# Side-chain swaps in a minibinder against a bifunctional nuclease family protein

A glutamate stands out among the hydrophobic side chains of a helix in the target, a bifunctional nuclease family protein from Spirochaetota. A 77-residue minibinder is modelled across this helical surface and the neighbouring strands and loops. All structures and effects on binding described here are computed predictions, not measurements.

Target sequence: MTLCRVEVASIYLDESTGSPIVVLKDTASDNVLPILIAPLEASLIAIELEGKRPARPLTHDLIASILAALQWSVESVVVEDLRNNIFYAKITLVSGETRLEIDSRPSDAIALSLRTRSPIFVRKKVFALAMGIEQAVKKMDEETLREMLEDMEIDDAGGKMM

Starting binder sequence: QKEEEKREKREELKNFLKAKFKMFKNGLEKDNADYSDKEIKEGMVDFYKKKEKNGEKIDLSTALKDFKEFMEERRAQ

Modelled complex:
């Protein structure tokens, strides 16, 4: 009920203009969620989206192989919270009737989900939180908005965004 | 305590604006538009204030497309 099934709608990799962006889309409601991510993780996601198969396993390939060797699989990933401009994700692993939940960056959870073909979800409240922030920006007085845009630092190497 | 909450809210809004600026700039550059950062930032101010004035919600699914159209109309003025 509180989860929206999403897919990766696009990824923008242009590092010269800032951090890369992955866009998640809820196909049932047309809501989208842009998430700023780090360049390395964006490249890994792009490789999976293009269907490329590197000659050697990449990091998320290795993780999937370790899980398989231990008889665990990825059941799902969820972008579950937005706090202090940071998105939080959860990976649910399953082995038989046992389940484990692992805290993750959205970028790693998405990359692993694409590699394992696991479903990606976003909590409905995360869409609502993002919309509420944009509404607050819209209601901001013009001079304050202008000052914030002029005062921005363009590059945040950590990729920690809303 | 109230000052800390205001500071956190302001930073949240600022980081949101950083993310939107990067998304809009990247989208314009893929269309080979030659807007400067200053032009994009000023366009963002006008874009949001137009939506506020008209009582319009920003449709997240078309936000980039809407912004691109807005910037083209603005430049043609």
């Amino acid at each position: 009920m509180t989860l929206c099934r999403v897919e990766v709608a696009s990824i923008y990799l242009d590092e010269s203009t800032g951090s890369p962006i992955v866009v998640l889309k809820d196909t049932a409601s047309d809501n989208v969620l842009p998430i700023l991510i780090a360049p390395l993780e964006a490249s890994l996601i792009a490789i999976e989206l293009e269907g490329k198969r590197p000659a050697r396993p990449l990091t998320h390939d290795l993780i999937a192989s370790i899980l398989a060797a231990l008889q665990w699989s990825v059941e799902s990933v969820v972008v579950e919270d937005l706090r202090n401009n940071i998105f939080y994700a959860k990976i649910t692993l399953v082995s038989g009737e046992t389940r484990l939940e692992i805290d993750s960056r959205p970028s790693d959870a998405i990359a692993l989900s694409l590699r394992t073909r696991s479903p990606i979800f976003v909590r409905k409240k995360v869409f609502a939180l993002a919309m509420g922030i944009e509404q607050a920006v819209k209601k901001m007085d013009e001079e304050t908005l202008r000052e914030m845009l002029e005062d921005m630092e363009i590059d945040d190497a950590g990729g920690k965004m809303m | 305590q109230k000052e800390e909450e205001k500071r956190e809210k302001r930073e949240e809004l600022k980081n949101f604006l950083k993310a939107k600026f990067k998304m809009f700039k990247n989208g314009l550059e893929k269309d080979n538009a030659d807007y400067s950062d200053k032009e994009i930032k000023e366009g963002m101010v006008d874009f949001y204030k137009k939506k506020e004035k008209n009582g319009e919600k920003i449709d997240l699914s078309t936000a980039l497309k809407d912004f691109k159209e807005f910037m083209e109309e603005r430049r043609a003025q």

Each mutant is made from, and compared with, the running best, which is initially the starting binder.

## 1. E29Q

Binder Glu29, in helix 1, lies close to the like charge of target Asp14. In our computational screen, E29Q is predicted to leave binding about the same. Gln29 has no stable target contact, which suggests that removing this repulsion alone is worth little. The swap is not kept.

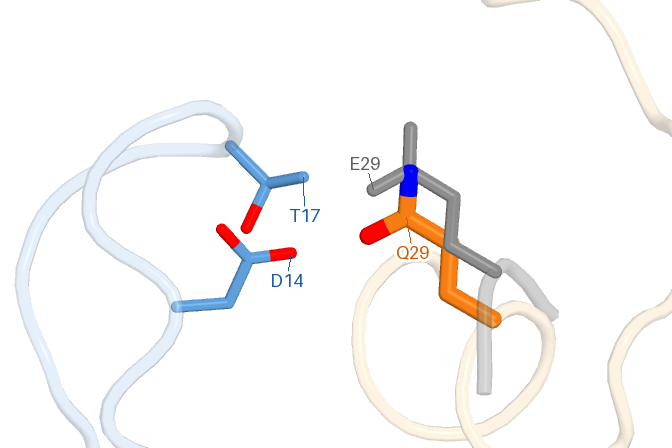
E29Q, with the old side chain in gray, the new one in orange, and target Asp14 and Thr17 in blue. Throughout, dashed lines are the polar contacts of just the one model drawn; only those that persist from model to model count as bonds in the text.

## 2. K20M

Binder Lys20, in helix 1, forms a salt bridge with target Glu134, the glutamate of the helical surface. When K20M is introduced, predicted binding is weakened, and Lys20 stays. Met20 makes no lasting contact, and several contacts shift elsewhere. Methionine has much of lysine's reach but no charge, so the lost salt bridge is the likely cause.

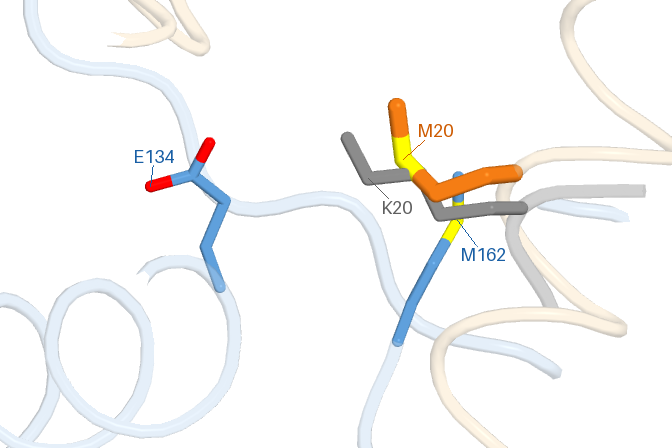
K20M, with target Glu134 and Met162.

## 3. D59Y

Binder Asp59 sits in a loop and has no stable contact with the target. D59Y is predicted to strengthen binding, and this mutant becomes the running best. Tyr59 has no stable target contact either, so the contacts do not explain the gain.

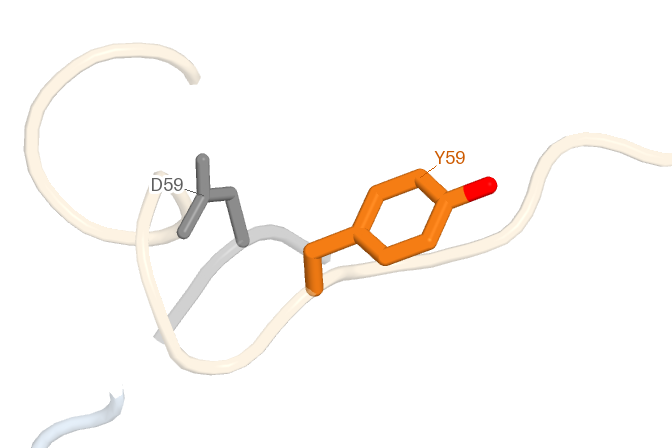
D59Y, with no target residue near enough to be drawn.

## 4. Y48T

Binder Tyr48, in helix 2, hydrogen-bonds to target Glu134 and lies against it, Val137, Lys138 and Leu145. With Y48T, modelled binding gets worse, and the swap is dropped. Thr48 still reaches the other residues but loses Glu134. It is probably too short to combine hydrophobic coverage with a distant hydrogen bond, as tyrosine does.

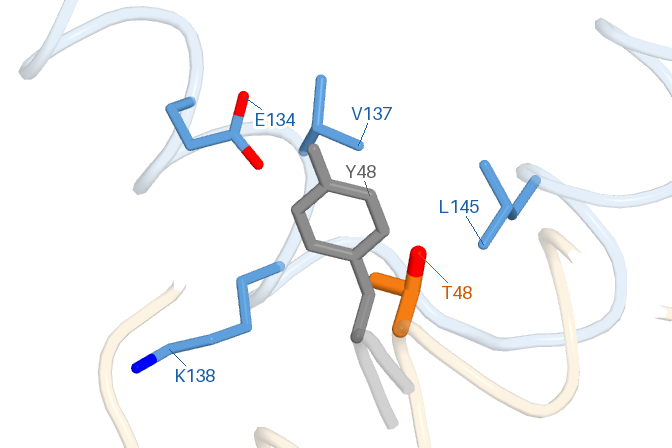
Y48T, with target Glu134, Val137, Lys138 and Leu145.

## 5. M23Q

Binder Met23, in helix 1, rests on Val23 and Pro34 in the target's strands. The binder with M23Q is expected to bind far less avidly than the running best, and is set aside. Gln23 only grazes target Ile21 and Pro34, while binder Tyr48 and Leu60 also lose contacts. A polar amide appears poorly suited to this hydrophobic patch.

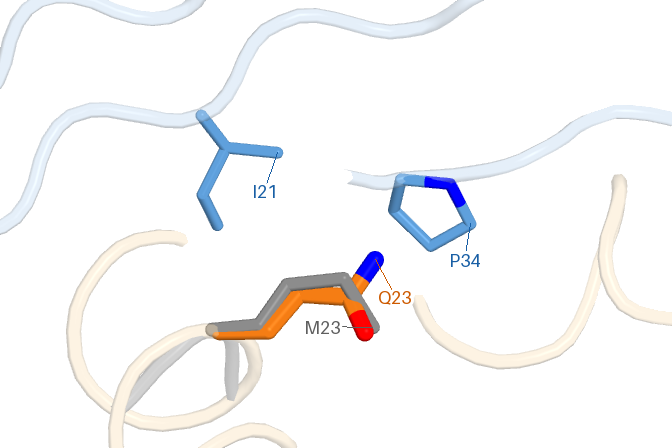
M23Q, with the old binder laid onto the new pose, beside target Ile21 and Pro34.

## 6. L13W

Binder Leu13, in helix 1, touches target Met140 and Met148. The predicted effect of L13W on affinity is beneficial, and the swap joins D59Y in the running best. Trp13 keeps both methionines and extends to target Ala136 and Val137. The larger ring may cover this hydrophobic surface more fully, although a new salt bridge from binder Glu52 to target Lys138 could also contribute.

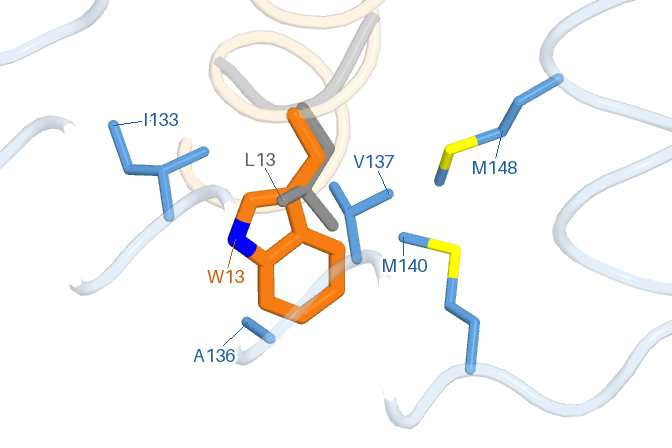
L13W, with target Ile133, Ala136, Val137, Met140 and Met148.

## 7. K38E

Binder Lys38, in helix 2, has no persistent partner on the target. In our screen, K38E is predicted to leave binding essentially unchanged, and it is not carried forward. Glu38 comes near the like charges of target Glu150 and Glu153. Any repulsion seems small, perhaps because solvent screens it.

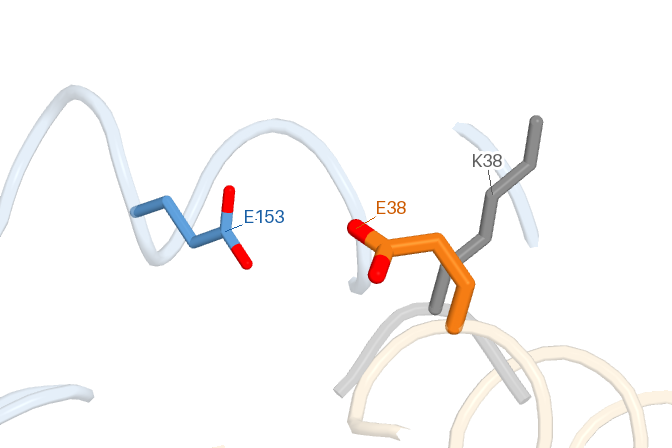
K38E, with target Glu153.

## 8. F21S and E42W

Binder Phe21, in helix 1, contacts target Thr17 and Met152, while binder Glu42, in helix 2, just brushes target Arg146. When F21S and E42W are introduced together, computed binding is weakened, and neither is kept.

Ser21 touches target Ile154 instead, and Trp42 lies against target Arg146 and Glu150. Binder Lys14 loses its salt bridge to target Asp151, as binder Lys22 and Lys25 pair with target Asp155. Losing the aromatic cover over Met152 is a plausible cost, but the two swaps cannot be judged separately.

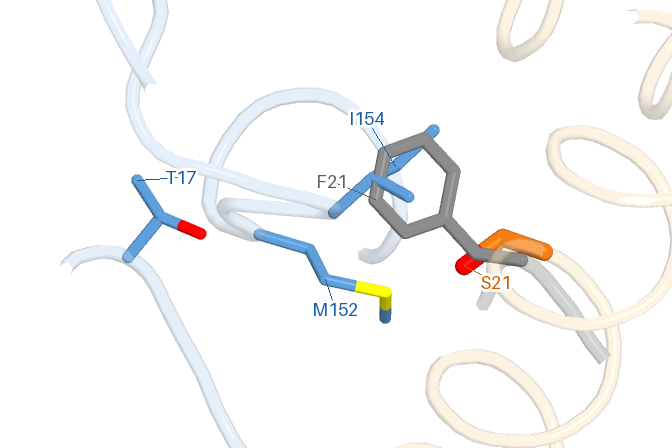
F21S, with target Thr17, Met152 and Ile154.

## 9. K22L and E29K

Binder Lys22, in helix 1, lies against target Tyr12, Ser19 and Ile21, and hydrogen-bonds to Thr17 and the backbone of Asp14, Gly18 and Ser19. Binder Glu29 touches and hydrogen-bonds to target Tyr12, close to Asp14. Together, K22L and E29K are predicted to strengthen binding, and both enter the running best.

Leu22 nestles against target Tyr12, Asp14, Ser19 and Ile21, and Lys29 stays on Tyr12. Binder Lys18 and Lys25 gain hydrogen bonds to target Ser19 and Ser16, respectively. Leucine may suit the nonpolar surface while neighbouring lysines take over the polar contacts, and the charge reversal may help near Asp14. The neutral E29Q result argues against relief of repulsion alone, but neither swap is isolated here.

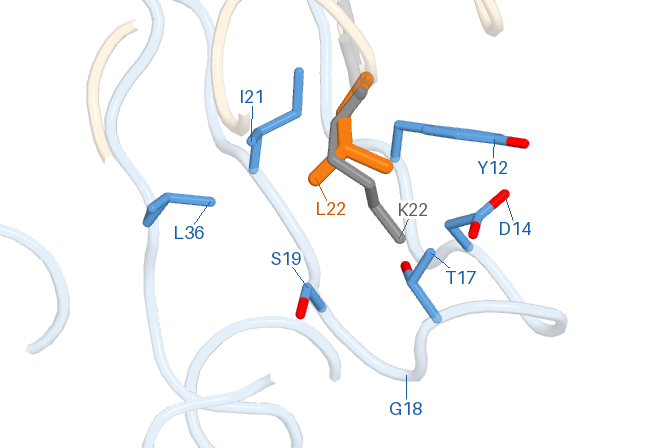
K22L, with target Tyr12, Asp14, Thr17, Gly18, Ser19, Ile21 and Leu36.

## 10. N15R

Binder Asn15, in helix 1, touches target Leu36 and Asn85 and hydrogen-bonds to the latter. With N15R, predicted binding stays about where it was, so Asn15 remains. Arg15 adds contacts with target Ile86 and Ile154, a hydrogen bond to the Asn84 backbone and a salt bridge to Asp156. The cost of ordering and desolvating a long, charged side chain may offset these additions.

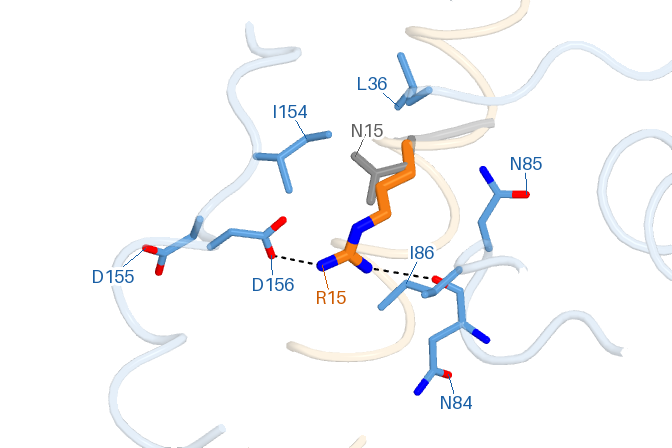
N15R, with target Leu36, Asn84, Asn85, Ile86, Ile154 and Asp156.

## 11. A19Y

Binder Ala19, in helix 1, sits against target Pro34 and Leu36. The binder with A19Y is predicted to bind far less avidly than the running best, and is discarded. Tyr19 keeps those contacts, reaches target Asn85 and hydrogen-bonds to the Pro34 backbone, but the hydrogen bonds of binder Asn15 and Lys18 are rearranged or lost. The bulky ring probably disturbs the close seating of the helix on the strands.

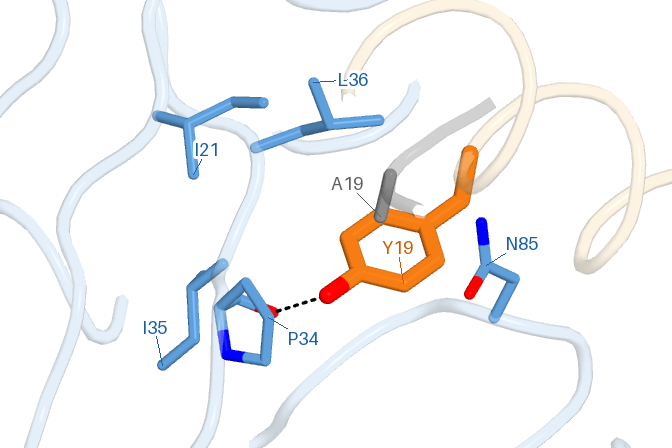
A19Y, with target Ile21, Pro34, Ile35, Leu36 and Asn85.

## 12. W13V and K41I

Binder Trp13 spans target Ala136, Val137, Met140 and Met148, and binder Lys41, in helix 2, touches target Leu149 and Met152. Essentially no effect on affinity is expected from W13V with K41I, and the running best stands.

Val13 retains only Met148, whereas Ile41 keeps the lysine's partners. Binder Phe16 gains target Val137, and binder Glu42 forms a salt bridge with target Arg146. Given the earlier gain from L13W, these contacts or the more hydrophobic Ile41 may compensate for the missing ring, though neither swap is tested alone.

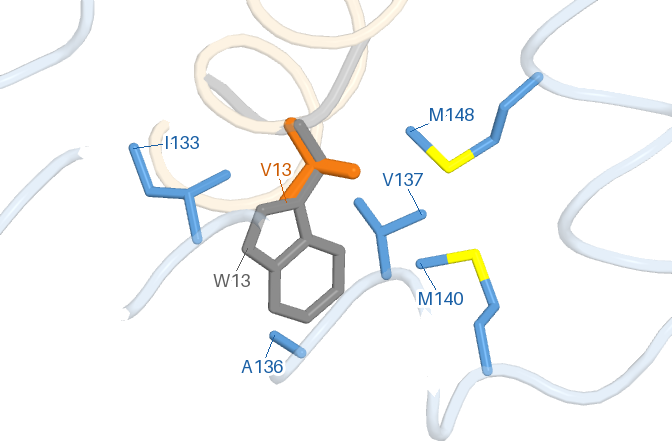
W13V, with target Ile133, Ala136, Val137, Met140 and Met148.

## 13. F16A

Binder Phe16, in helix 1, lies over target Ile133 and Glu134. In our screen, F16A is predicted to weaken binding greatly, and Phe16 is retained. Ala16 scarcely reaches Ile133, and binder Leu22 and Met23 lose contacts with the target's strands. The ring thus seems both to cover the target helix and to position the rest of binder helix 1.

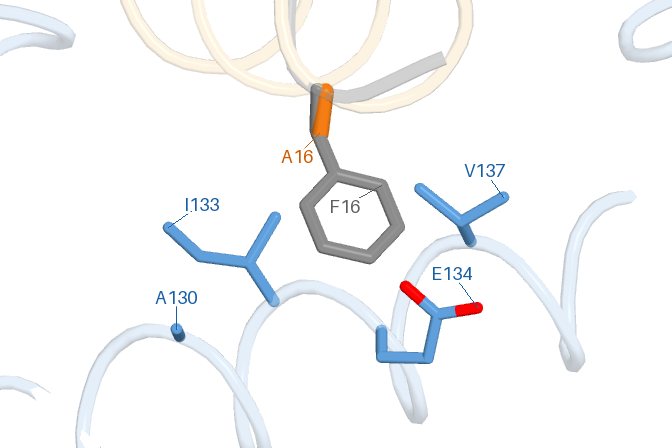
F16A, with target Ala130, Ile133, Glu134 and Val137.

## 14. E52V

Binder Glu52, in helix 2, contacts target Lys138 and Lys139 and forms a salt bridge with Lys138. When E52V is introduced, modelled binding is weakened, and the swap is dropped. Val52 still touches Lys138 but loses the salt bridge and Lys139. These target lysines probably favor a longer, acidic partner.

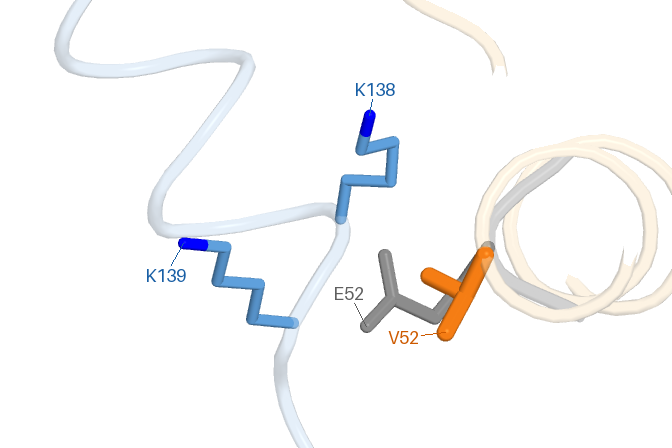
E52V, with target Lys138 and Lys139.

## 15. K49R

Binder Lys49, in helix 2, hydrogen-bonds to the backbone of target Lys138 and Met140 and leans on Glu142. K49R leaves predicted binding about the same and is not adopted. Arg49 keeps Glu142 without the backbone bonds, and binder Asp46 is no longer close to that like charge. These changes may cancel, or each may matter little.

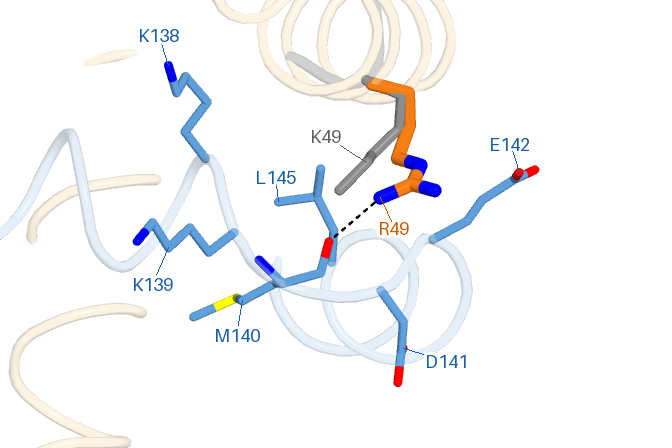
K49R, with target Lys138, Met140, Glu142 and their neighbours.

## 16. M23I

In the running best, binder Met23 contacts target Val23, Val32 and Pro34. With M23I, computed binding gets worse, so methionine stays. Ile23 gains target Tyr12 and Ile21 but gives up Val32, and binder Ala19 and Leu22 lose contacts. The penalty is smaller than for glutamine, suggesting that hydrophobicity helps but that methionine's flexible, unbranched shape also matters.

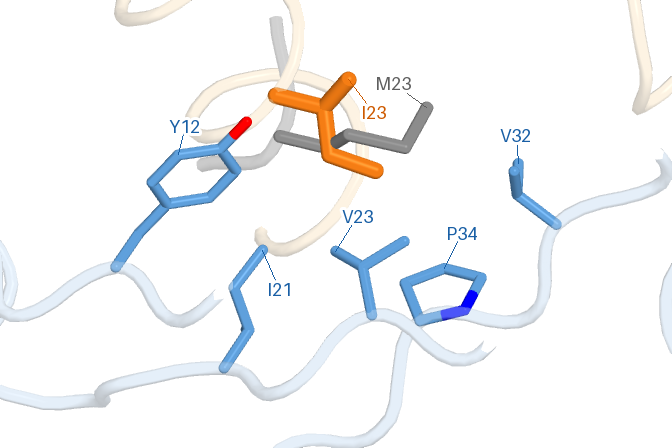
M23I, with target Tyr12, Ile21, Val23, Val32 and Pro34.

## 17. E11M and M44R

Binder Glu11, in helix 1, lies near the like charge of target Asp155, and binder Met44, in helix 2, touches target Leu149. The binder with E11M and M44R is expected to bind far less avidly than the running best, and neither swap is kept. It cannot be placed reliably on the target, so contacts offer no explanation. A charge beside hydrophobic Leu149 could be disruptive, but E11M cannot be excluded as a cause.

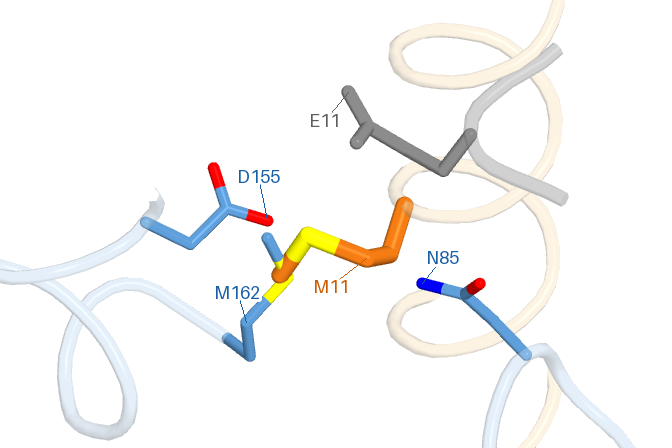
E11M, with the mutant laid onto the earlier design's pose, beside target Asn85, Asp155 and Met162.

## The final design and what the target favors

The best design overall is mutant 9, which carries L13W, K22L, E29K and D59Y. It is predicted to bind far better than the starting binder, and its interface is modelled with confidence.

Final binder sequence: QKEEEKREKREEWKNFLKAKFLMFKNGLKKDNADYSDKEIKEGMVDFYKKKEKNGEKIYLSTALKDFKEFMEERRAQ

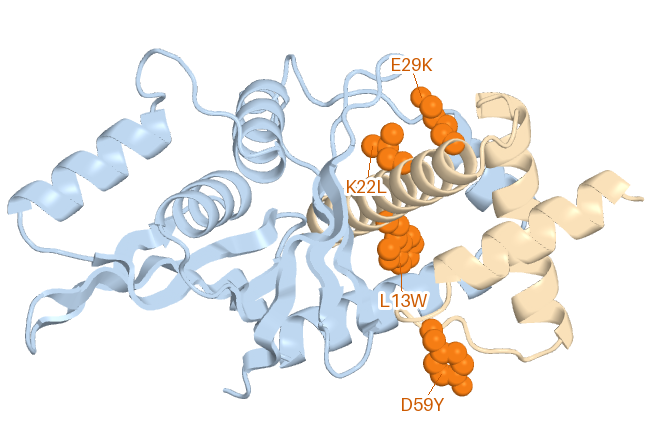
The whole final complex, with the target in pale blue, the binder in pale orange and the side chains that differ from the start as orange spheres.

The predictions favor a hydrophobic face on binder helix 1, sized to the surface beneath it. Against the target's helices, this means an aromatic ring at position 16 and tryptophan over leucine at 13, although valine there is tolerated alongside Ile41. Against the strands, it means a small residue at 19 and a flexible methionine at 23. Binder Leu22 and Lys29 are favored as a pair near target Tyr12, and binder Tyr59 is favored for reasons the contacts do not reveal.

The favored polar contacts join binder Lys20 and Tyr48 to target Glu134, and binder Glu52 to target Lys138. Extra contacts at binder position 15 and charge changes at 29 or 38 alone bring no predicted gain. The predictions argue against removing the partners of Glu134 and Lys138, shrinking binder position 16, adding bulk at 19, or placing a polar or branched side chain at 23. Polar replacements for binder Phe21 and Met44 are also best avoided, though that evidence comes only from paired swaps.